Substitutions in a nanobody designed against CDGSH iron-sulfur domain-containing protein 1

Target, CDGSH iron-sulfur domain-containing protein 1: MGLSSNSAVRVEWIAAVTFAAGTAALGYLAYKKFYAKENRTKAMVNLQIQKDNPKVVHAFDMEDLGDKAVYCRCWRSKKFPFCDGAHIKHNEETGDNVGPLIIKKKET

Starting nanobody, numbered sequentially along the chain: QVQLVESGGGLVQAGGSLRLSCAASGFEDDIFEWAWYRQAPGKEREWVAAILLGIDTTKYADSVKGRFTISRDNAKNTVYLQMNSLKPEDTAVYYCYVLHEHTYWGQGTQVTVSA

The two are predicted to dock like this:
């Protein structure tokens, strides 16, 4: 049951190349999966508010608004949907330019 | 004409104090925010402190929290920045900032903190 030196070398070489290629492919796929997940998280607008809710919606009747209301547009307020100033820290950390929505009655 | 005039800058030794003032005139609408920003040479302008009048709160950058206090005098339409325990890294041009529908900037006042 002796293998010729050429046959044994070819089998070992084929096995080594196959293993190396398989390992590289698995590493590449794992890297792609991790990188794709990171990019998806970066694209999210809402990172933290009511994540157990499939869609976050707030609705107000116009007659229930007071003379002034200030709403969050940064999705960082601890008083969401109202502004608490969190957009300032968000802008400083990210270089963004987000401010609140201000609704008020015009003075006469 | 809308106008913001800063004052109170100068040279001070580390550990010292300064009080900046910003007097506003010519605003037709309610002011939502008073703030102070600063810009050191070769660096981007950075936020320091703010009064958010629409929600009656104050906010501070982490680098100045506990050392700086922002306040307002409604009768004089003026905002102040009390700067205590000053450090050389606080050296910058300090700008007054006002927000309503638009942003308005003062011309700046130099603060220099020597070691």
């Amino acid at each position: 049951m002796g293998l010729s030196s050429n046959s044994a070398v070819r089998v070992e070489w084929i096995a080594a190349v196959t293993f190396a290629a398989g390992t590289a492919a698995l590493g590449y796929l794992a890297y792609k999966k991790f990188y794709a997940k990171e990019n998806r998280t970066k694209a999210m607008v809402n990172l933290q508010i009511q994540k157990d809710n499939p869609k976050v919606v707030h609705a107000f009747d116009m007659e229930d608004l007071g003379d002034k209301a200030v709403y969050c547009r940064c999705w960082r307020s601890k008083k969401f949907p109202f502004c608490d100033g969190a957009h300032i820290k968000h802008n400083e950390e990210t270089g963004d330019n987000v401010g609140p929505l201000i609704i008020k009655k015009k003075e006469t | 004409q809308v106008q913001l005039v800063e004052s109170g800058g100068g040279l001070v030794q580390a550990g010292g104090s300064l009080r900046l003032s910003c007097a506003a005139s010519g605003f037709e609408d309610d002011i939502f925010e008073w703030a102070w920003y600063r810009q050191a040479p070769g660096k981007e302008r950075e936020w320091v402190a703010a009064i958010l009048l629409g929600i009656d709160t104050t906010k501070y950058a982490d680098s100045v929290k506990g050392r700086f206090t922002i306040s307002r005098d409604n009768a004089k339409n003026t905002v102040y920045l009390q700067m205590n325990s000053l450090k050389p890294e606080d050296t910058a041009v300090y700008y007054c900032y006002v927000l309503h529908e638009h942003t308005y900037w003062g011309q700046g006042t130099q603060v220099t903190v020597s070691a």

All structures and outcomes below were computed, with each variant judged by the score of its predicted interface and not by experiment.

(1) F32I + L52I was predicted to impair binding. These substitutions put β-branched side chains into the nanobody's CDR1 and CDR2. Neither the starting design nor the variant had a reliable pose, so contacts could not explain the difference, and the starting design remained the incumbent.

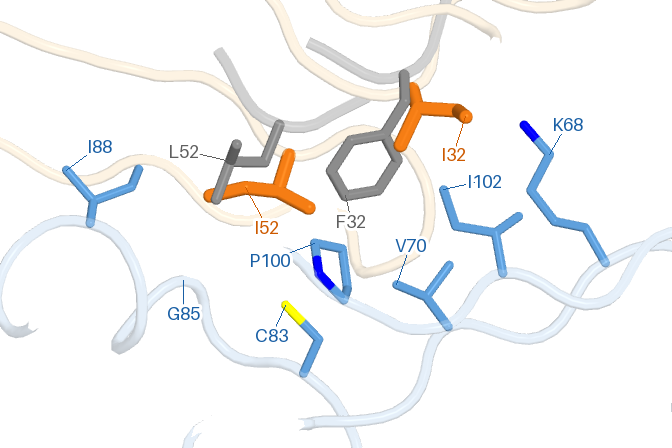
F32I and L52I near target residues including V70, I88 and I102, with old side chains in gray, new ones in orange and target residues in blue. These views use one predicted model apiece and draw its polar contacts as dashes; the text goes by what most predictions agree on, which may be fewer bonds.

(2) With F32W + A50N, the modelled interface deteriorated. The pair enlarged the CDR1 aromatic ring and introduced a polar amide in CDR2. The binding mode stayed uncertain, leaving no structural explanation, and both were discarded.

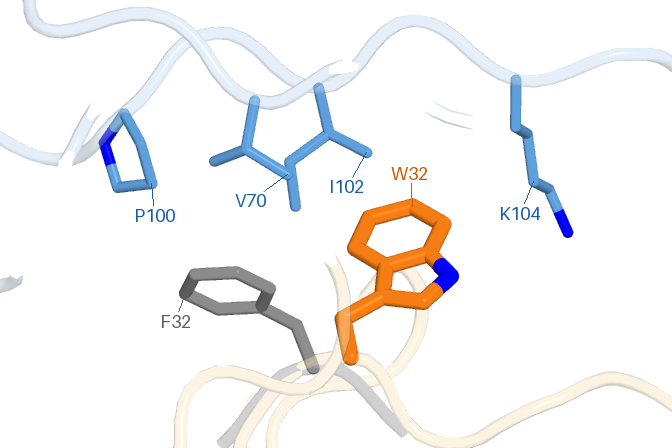
F32W with target V70, P100, I102 and K104.

(3) G54K + I55E was inferior by the score. Opposite charges replaced a flexible glycine and a hydrophobic isoleucine in CDR2, but the nanobody still could not be placed with confidence. The starting design was retained.

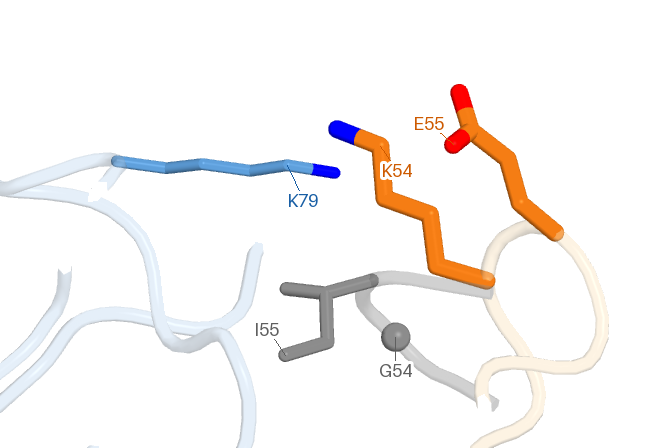
G54K and I55E with target K79, the old binder superimposed on the new pose.

(4) L52M + G54P + I55V was expected to reduce affinity. CDR2 stayed nonpolar here, with proline restricting its backbone. No dependable pose emerged to show which substitution mattered, and none was kept.

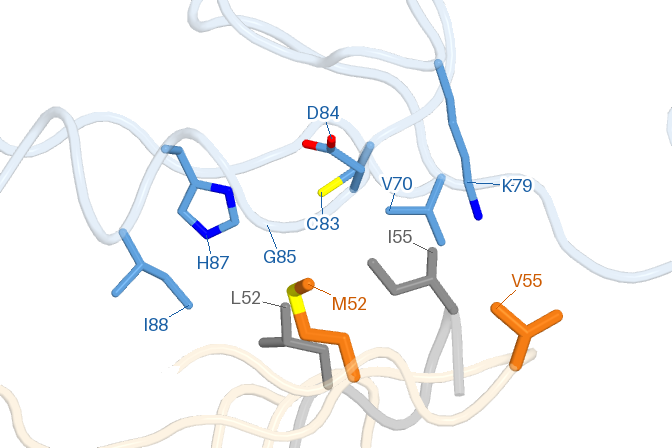
L52M and I55V near target residues including V70, C83, D84 and I88.

(5) G54I + K59L was predicted to boost binding and became the incumbent. The nanobody now adopted a defined pose. In CDR2, I54 packed against target V70 and I102 and used its backbone to hydrogen-bond to target K68, while L59 rested on target G85. Isoleucine plausibly supplied nonpolar surface that glycine lacked, and leucine may have suited the target loop better than a charged lysine. Their contributions were not separated.

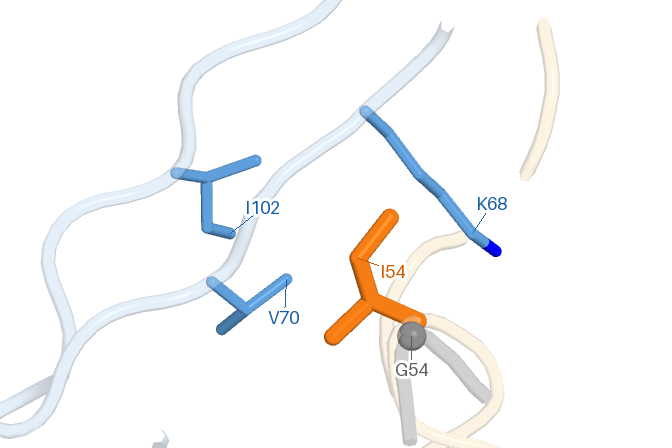
G54I with target K68, V70 and I102.

(6) The substitutions D29N + W34M + T103S improved the modelled interface, and all three were carried forward. Nanobody positions 29 and 34 (CDR1) and 103 (CDR3) made no persistent contact with the target before or after. An indirect effect on loop shape or charge was possible, but the contacts did not account for the gain.

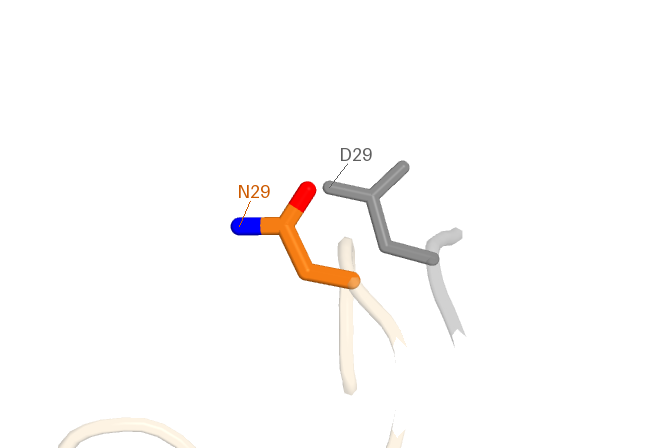
D29N, with no target residue near enough to be drawn.

(7) A50N + L52P was predicted to diminish binding. In CDR2, A50 had grazed target I88 and L52 had packed against it. In the variant, N50 packed on I88 and hydrogen-bonded to the backbone of target G85, while P52 lay against target D84. The pose shifted: nanobody D30 gained a salt bridge to target K68, and nanobody F32 met target K68 and V70. However, nanobody I54 lost its K68 hydrogen bond and I102 packing, and nanobody I55 left V70. These CDR2 losses apparently outweighed the new contacts, and the incumbent stood.

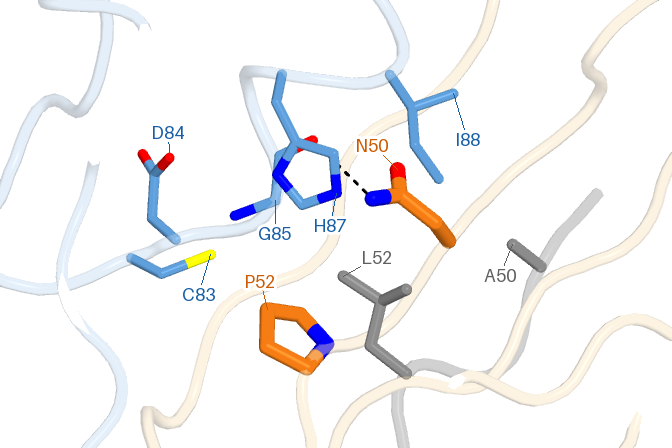
A50N and L52P with target C83, D84, G85, H87 and I88.

(8) D30S + T58I was superior by the score and replaced the incumbent. D30 in CDR1 had placed its negative charge close to target E107. The neutral S30 instead hydrogen-bonded to that residue through both backbone and side chain. Exchanging repulsion for hydrogen bonds was the likeliest explanation, since CDR2 position 58 had no sustained target contact in either form, although D30S was not tested alone.

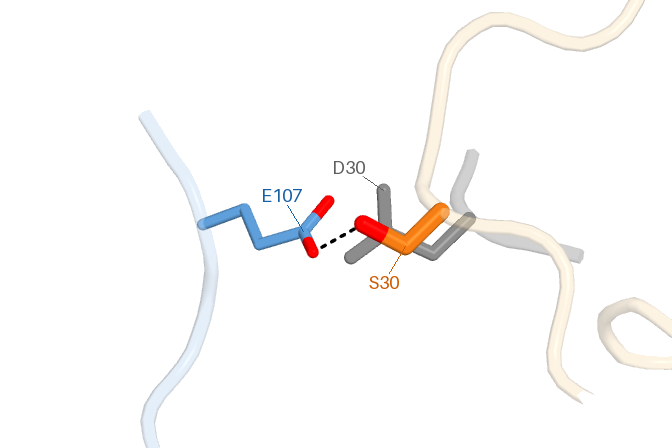
D30S with target E107.

(9) S30K + E33Y was predicted to impair binding severely. The CDR1 pair removed the serine hydroxyl that bonded to target E107 and put a bulky ring in place of E33, which had only brushed target I88. The pose became unreliable, so neither substitution could be singled out, and both were dropped.

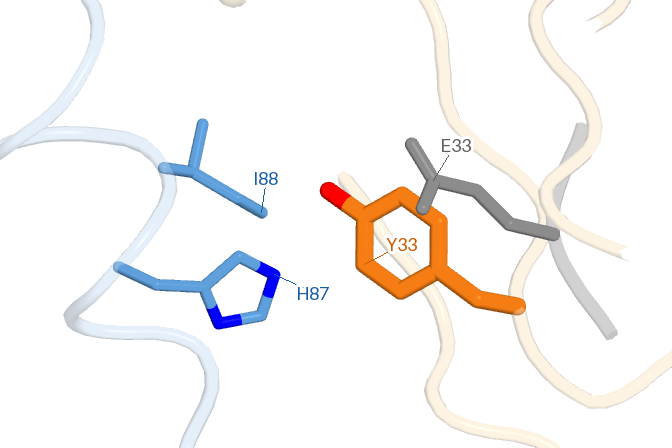
E33Y with target H87 and I88.

(10) After F32T + A50M, the modelled interface deteriorated sharply, and the incumbent was kept. Nanobody F32 had packed against target I102 and K104, while A50 had made marginal contact with target I88. The variant had no trustworthy pose. Threonine may have been too small to replace the ring, or methionine too large for the alanine's place.

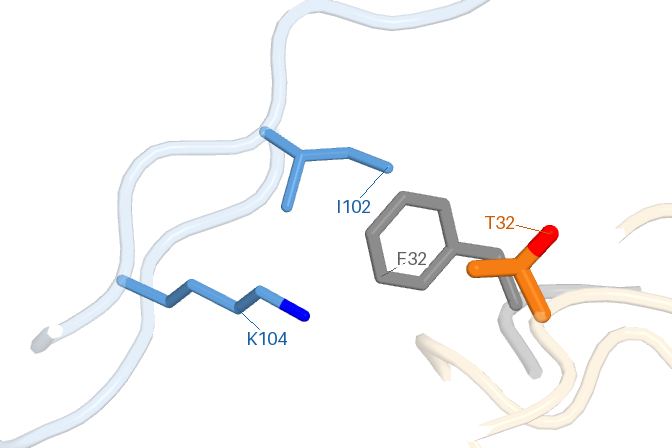
F32T with target I102 and K104.

(11) F32I + L59Y was expected to reduce affinity greatly and was not adopted. It removed the ring lying against target I102 and K104 and enlarged the CDR2 side chain resting on target G85. Confidence in the pose was lost. Both positions stayed largely hydrophobic, which suggested that shape mattered at one or both.

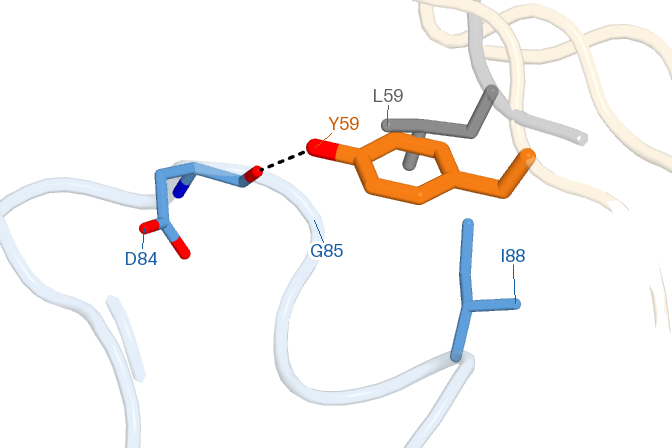
L59Y with target D84, G85 and I88.

(12) S30T + A50G + I55V was far inferior by the score and was set aside. Nanobody T30 preserved both hydrogen bonds to target E107, but G50 lost the alanine's slight contact with target I88. Whereas nanobody I55 had packed on target V70, C83 and D84, the shorter V55 reached only the first two. Framework E46 also came close to the like-charged target E92. Thinner packing and added repulsion may both have contributed.

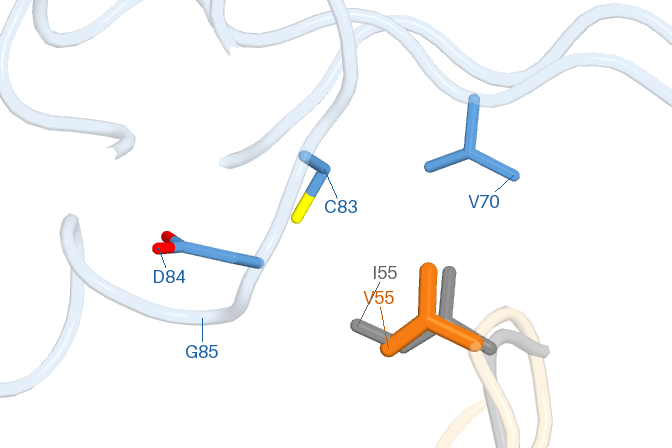
I55V with target V70, C83, D84 and G85.

(13) S30R + F32S + I55R was predicted to diminish binding drastically. Three nanobody contact sites changed at once: the hydrogen-bonding serine, the ring on target I102 and K104, and the isoleucine on target V70, C83 and D84. No credible pose remained to apportion the loss, and the incumbent was unchanged.

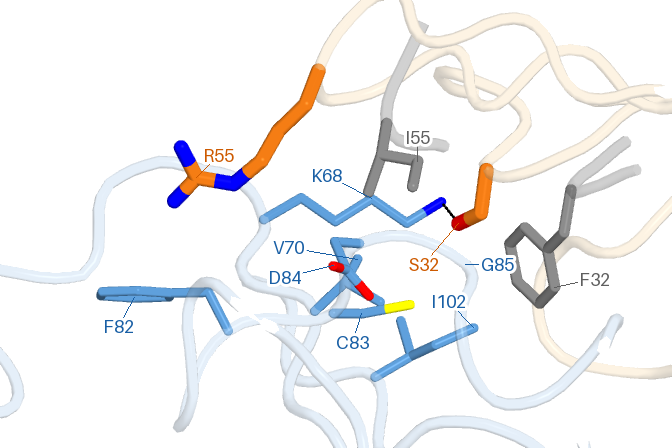
F32S and I55R near target residues including V70, C83, D84 and I102.

(14) With F32Y + L52M, predicted binding was impaired. Nanobody Y32 retained the phenylalanine's packing against target I102 and K104, and M52 extended the leucine's contact with target I88 to G85 and H87. Touching more of the target thus brought no benefit, and the contacts did not explain the decline. The pair was not retained.

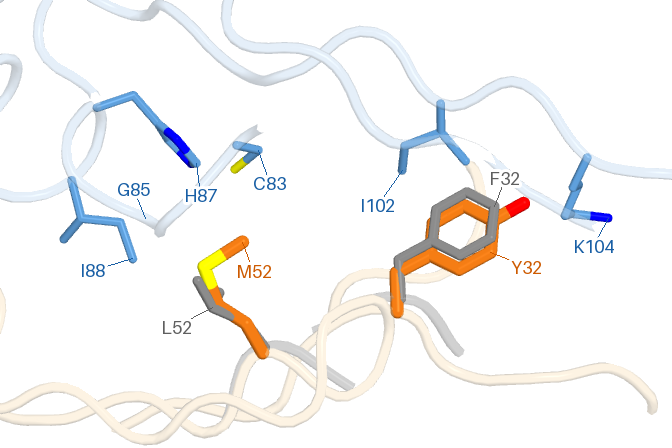
F32Y and L52M near target residues including G85, H87, I88, I102 and K104.

(15) N29Y + S30N + I55V caused a large deterioration of the modelled interface and was discarded. Nanobody Y29, like the asparagine before it, only grazed target E107. N30 lost both of the serine's hydrogen bonds and merely brushed target K104 and E107, while V55 kept target V70 but lost C83 and D84. As in variant 12, valine covered less of this patch than isoleucine, probably compounding the loss in CDR1.

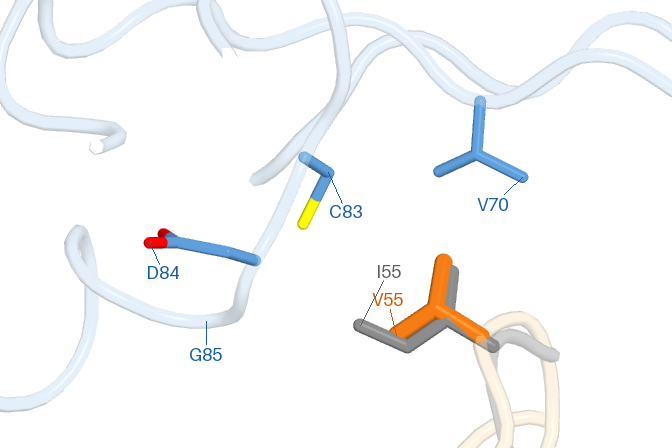
I55V with target V70, C83, D84 and G85.

(16) L99N + H100Q was expected to enhance affinity, and this variant became the incumbent. Both CDR3 positions now carried neutral polar amides. Neither engaged the target consistently before or after, so the contacts offered no explanation.

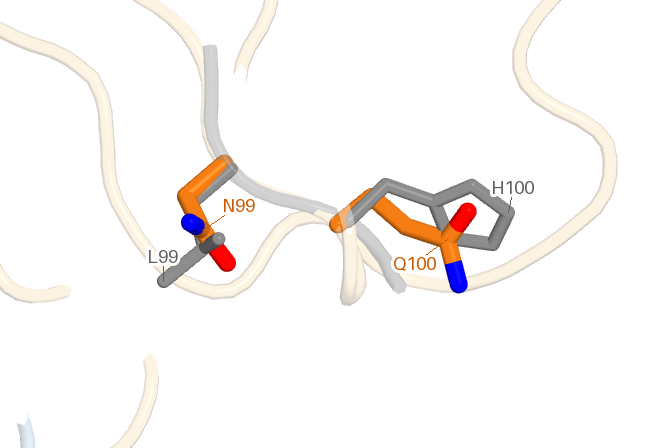
L99N and H100Q, with no target residue near enough to be drawn.

(17) For N29Y + S30K + F32D, a steep loss of binding was predicted, and the incumbent was kept. In CDR1, Y29 packed on target K106 and E107, where N29 had scarcely touched E107. K30 replaced the serine's hydrogen bonds with packing and a salt bridge to E107. D32 still touched target I102 and formed a salt bridge to target K104, where the phenylalanine had packed. Charged groups are costly to remove from water, and these ion pairs may not have compensated for the lost ring and hydrogen bonds.

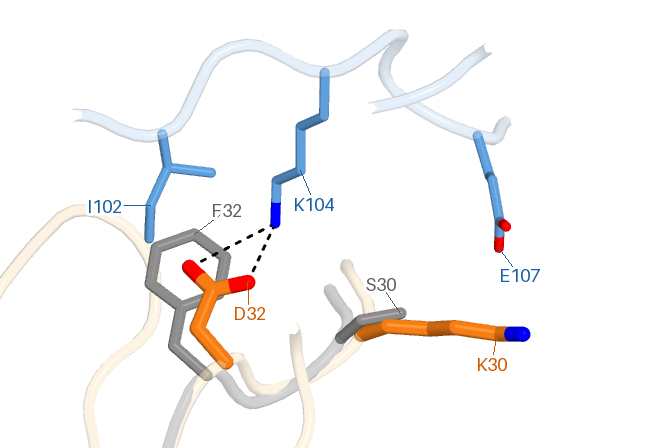
S30K and F32D with target I102, K104 and E107.

(18) N29R + I55N ranked far below the incumbent by the score and was dropped. Nanobody R29 gave up a slight contact with target E107 and brought positive charge close to target K104. N55 hydrogen-bonded to the backbone of target C83 but lost the isoleucine's packing on V70, C83 and D84. Elsewhere, framework W47 exchanged packing on target E92 for K89, which also formed a salt bridge with nanobody D62. Repulsion and lost nonpolar contact probably outweighed these gains.

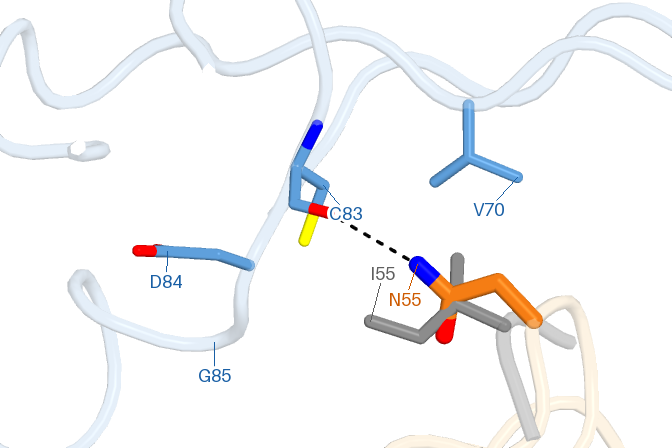
I55N with target V70, C83, D84 and G85.

(19) S30L + I55K was predicted to impair binding strongly, leaving the incumbent in place. Leucine had no hydroxyl to offer target E107, and lysine put a charge where nanobody I55 had packed on target V70, C83 and D84. Either could have been responsible, but the pose was too uncertain to tell.

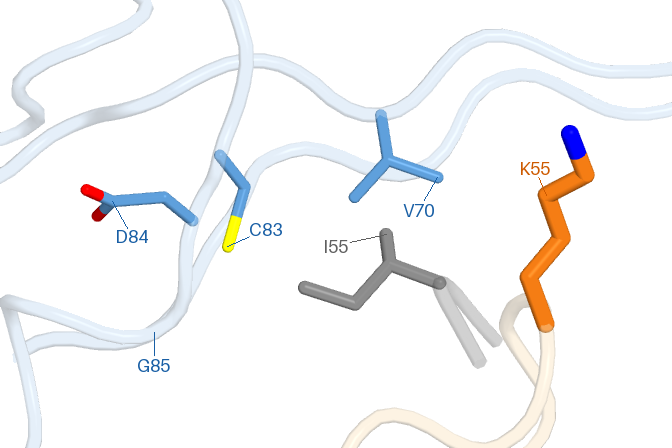
I55K with target V70, C83, D84 and G85, the variant superimposed on the earlier design's pose.

The best design overall was variant 16, carrying D29N + D30S + W34M + G54I + T58I + K59L + L99N + H100Q + T103S. It was far superior to the start by the score, and its interface was predicted with moderate confidence.

Final nanobody: QVQLVESGGGLVQAGGSLRLSCAASGFENSIFEMAWYRQAPGKEREWVAAILLIIDTILYADSVKGRFTISRDNAKNTVYLQMNSLKPEDTAVYYCYVNQEHSYWGQGTQVTVSA

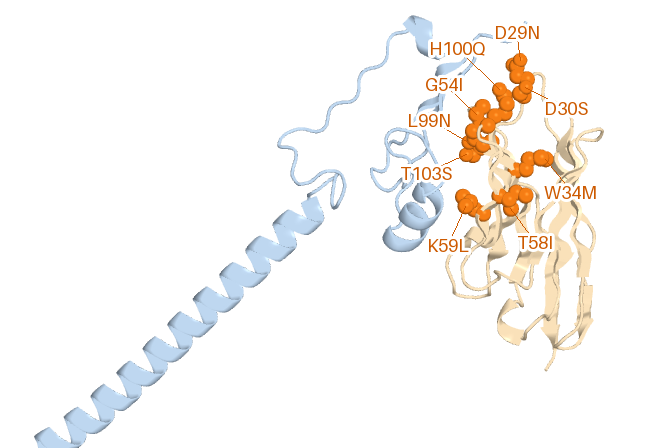
The final complex, with the target in pale blue, the nanobody in pale orange and side chains differing from the start as orange spheres.

Against this target, the predictions favored a mainly hydrophobic CDR2: I54 on target V70 and I102 with a backbone hydrogen bond to K68, I55 on target V70, C83 and D84, L52 on target I88, and L59 on target G85. In CDR1 they favored phenylalanine at 32 against target I102 and K104, and a small neutral hydrogen-bond donor, serine, at 30 beside target E107. Framework W47, which was never varied, packed on target I88 and E92 and made a backbone hydrogen bond to E92.

Because substitutions were always combined, these preferences remained inferences. The predictions argued against shortening I55 or making it polar, replacing F32, L52 or the small A50, putting a long side chain at 30, and placing like charges near target E107, K104 or E92. They gave no support to trading the established packing and hydrogen bonds for new salt bridges.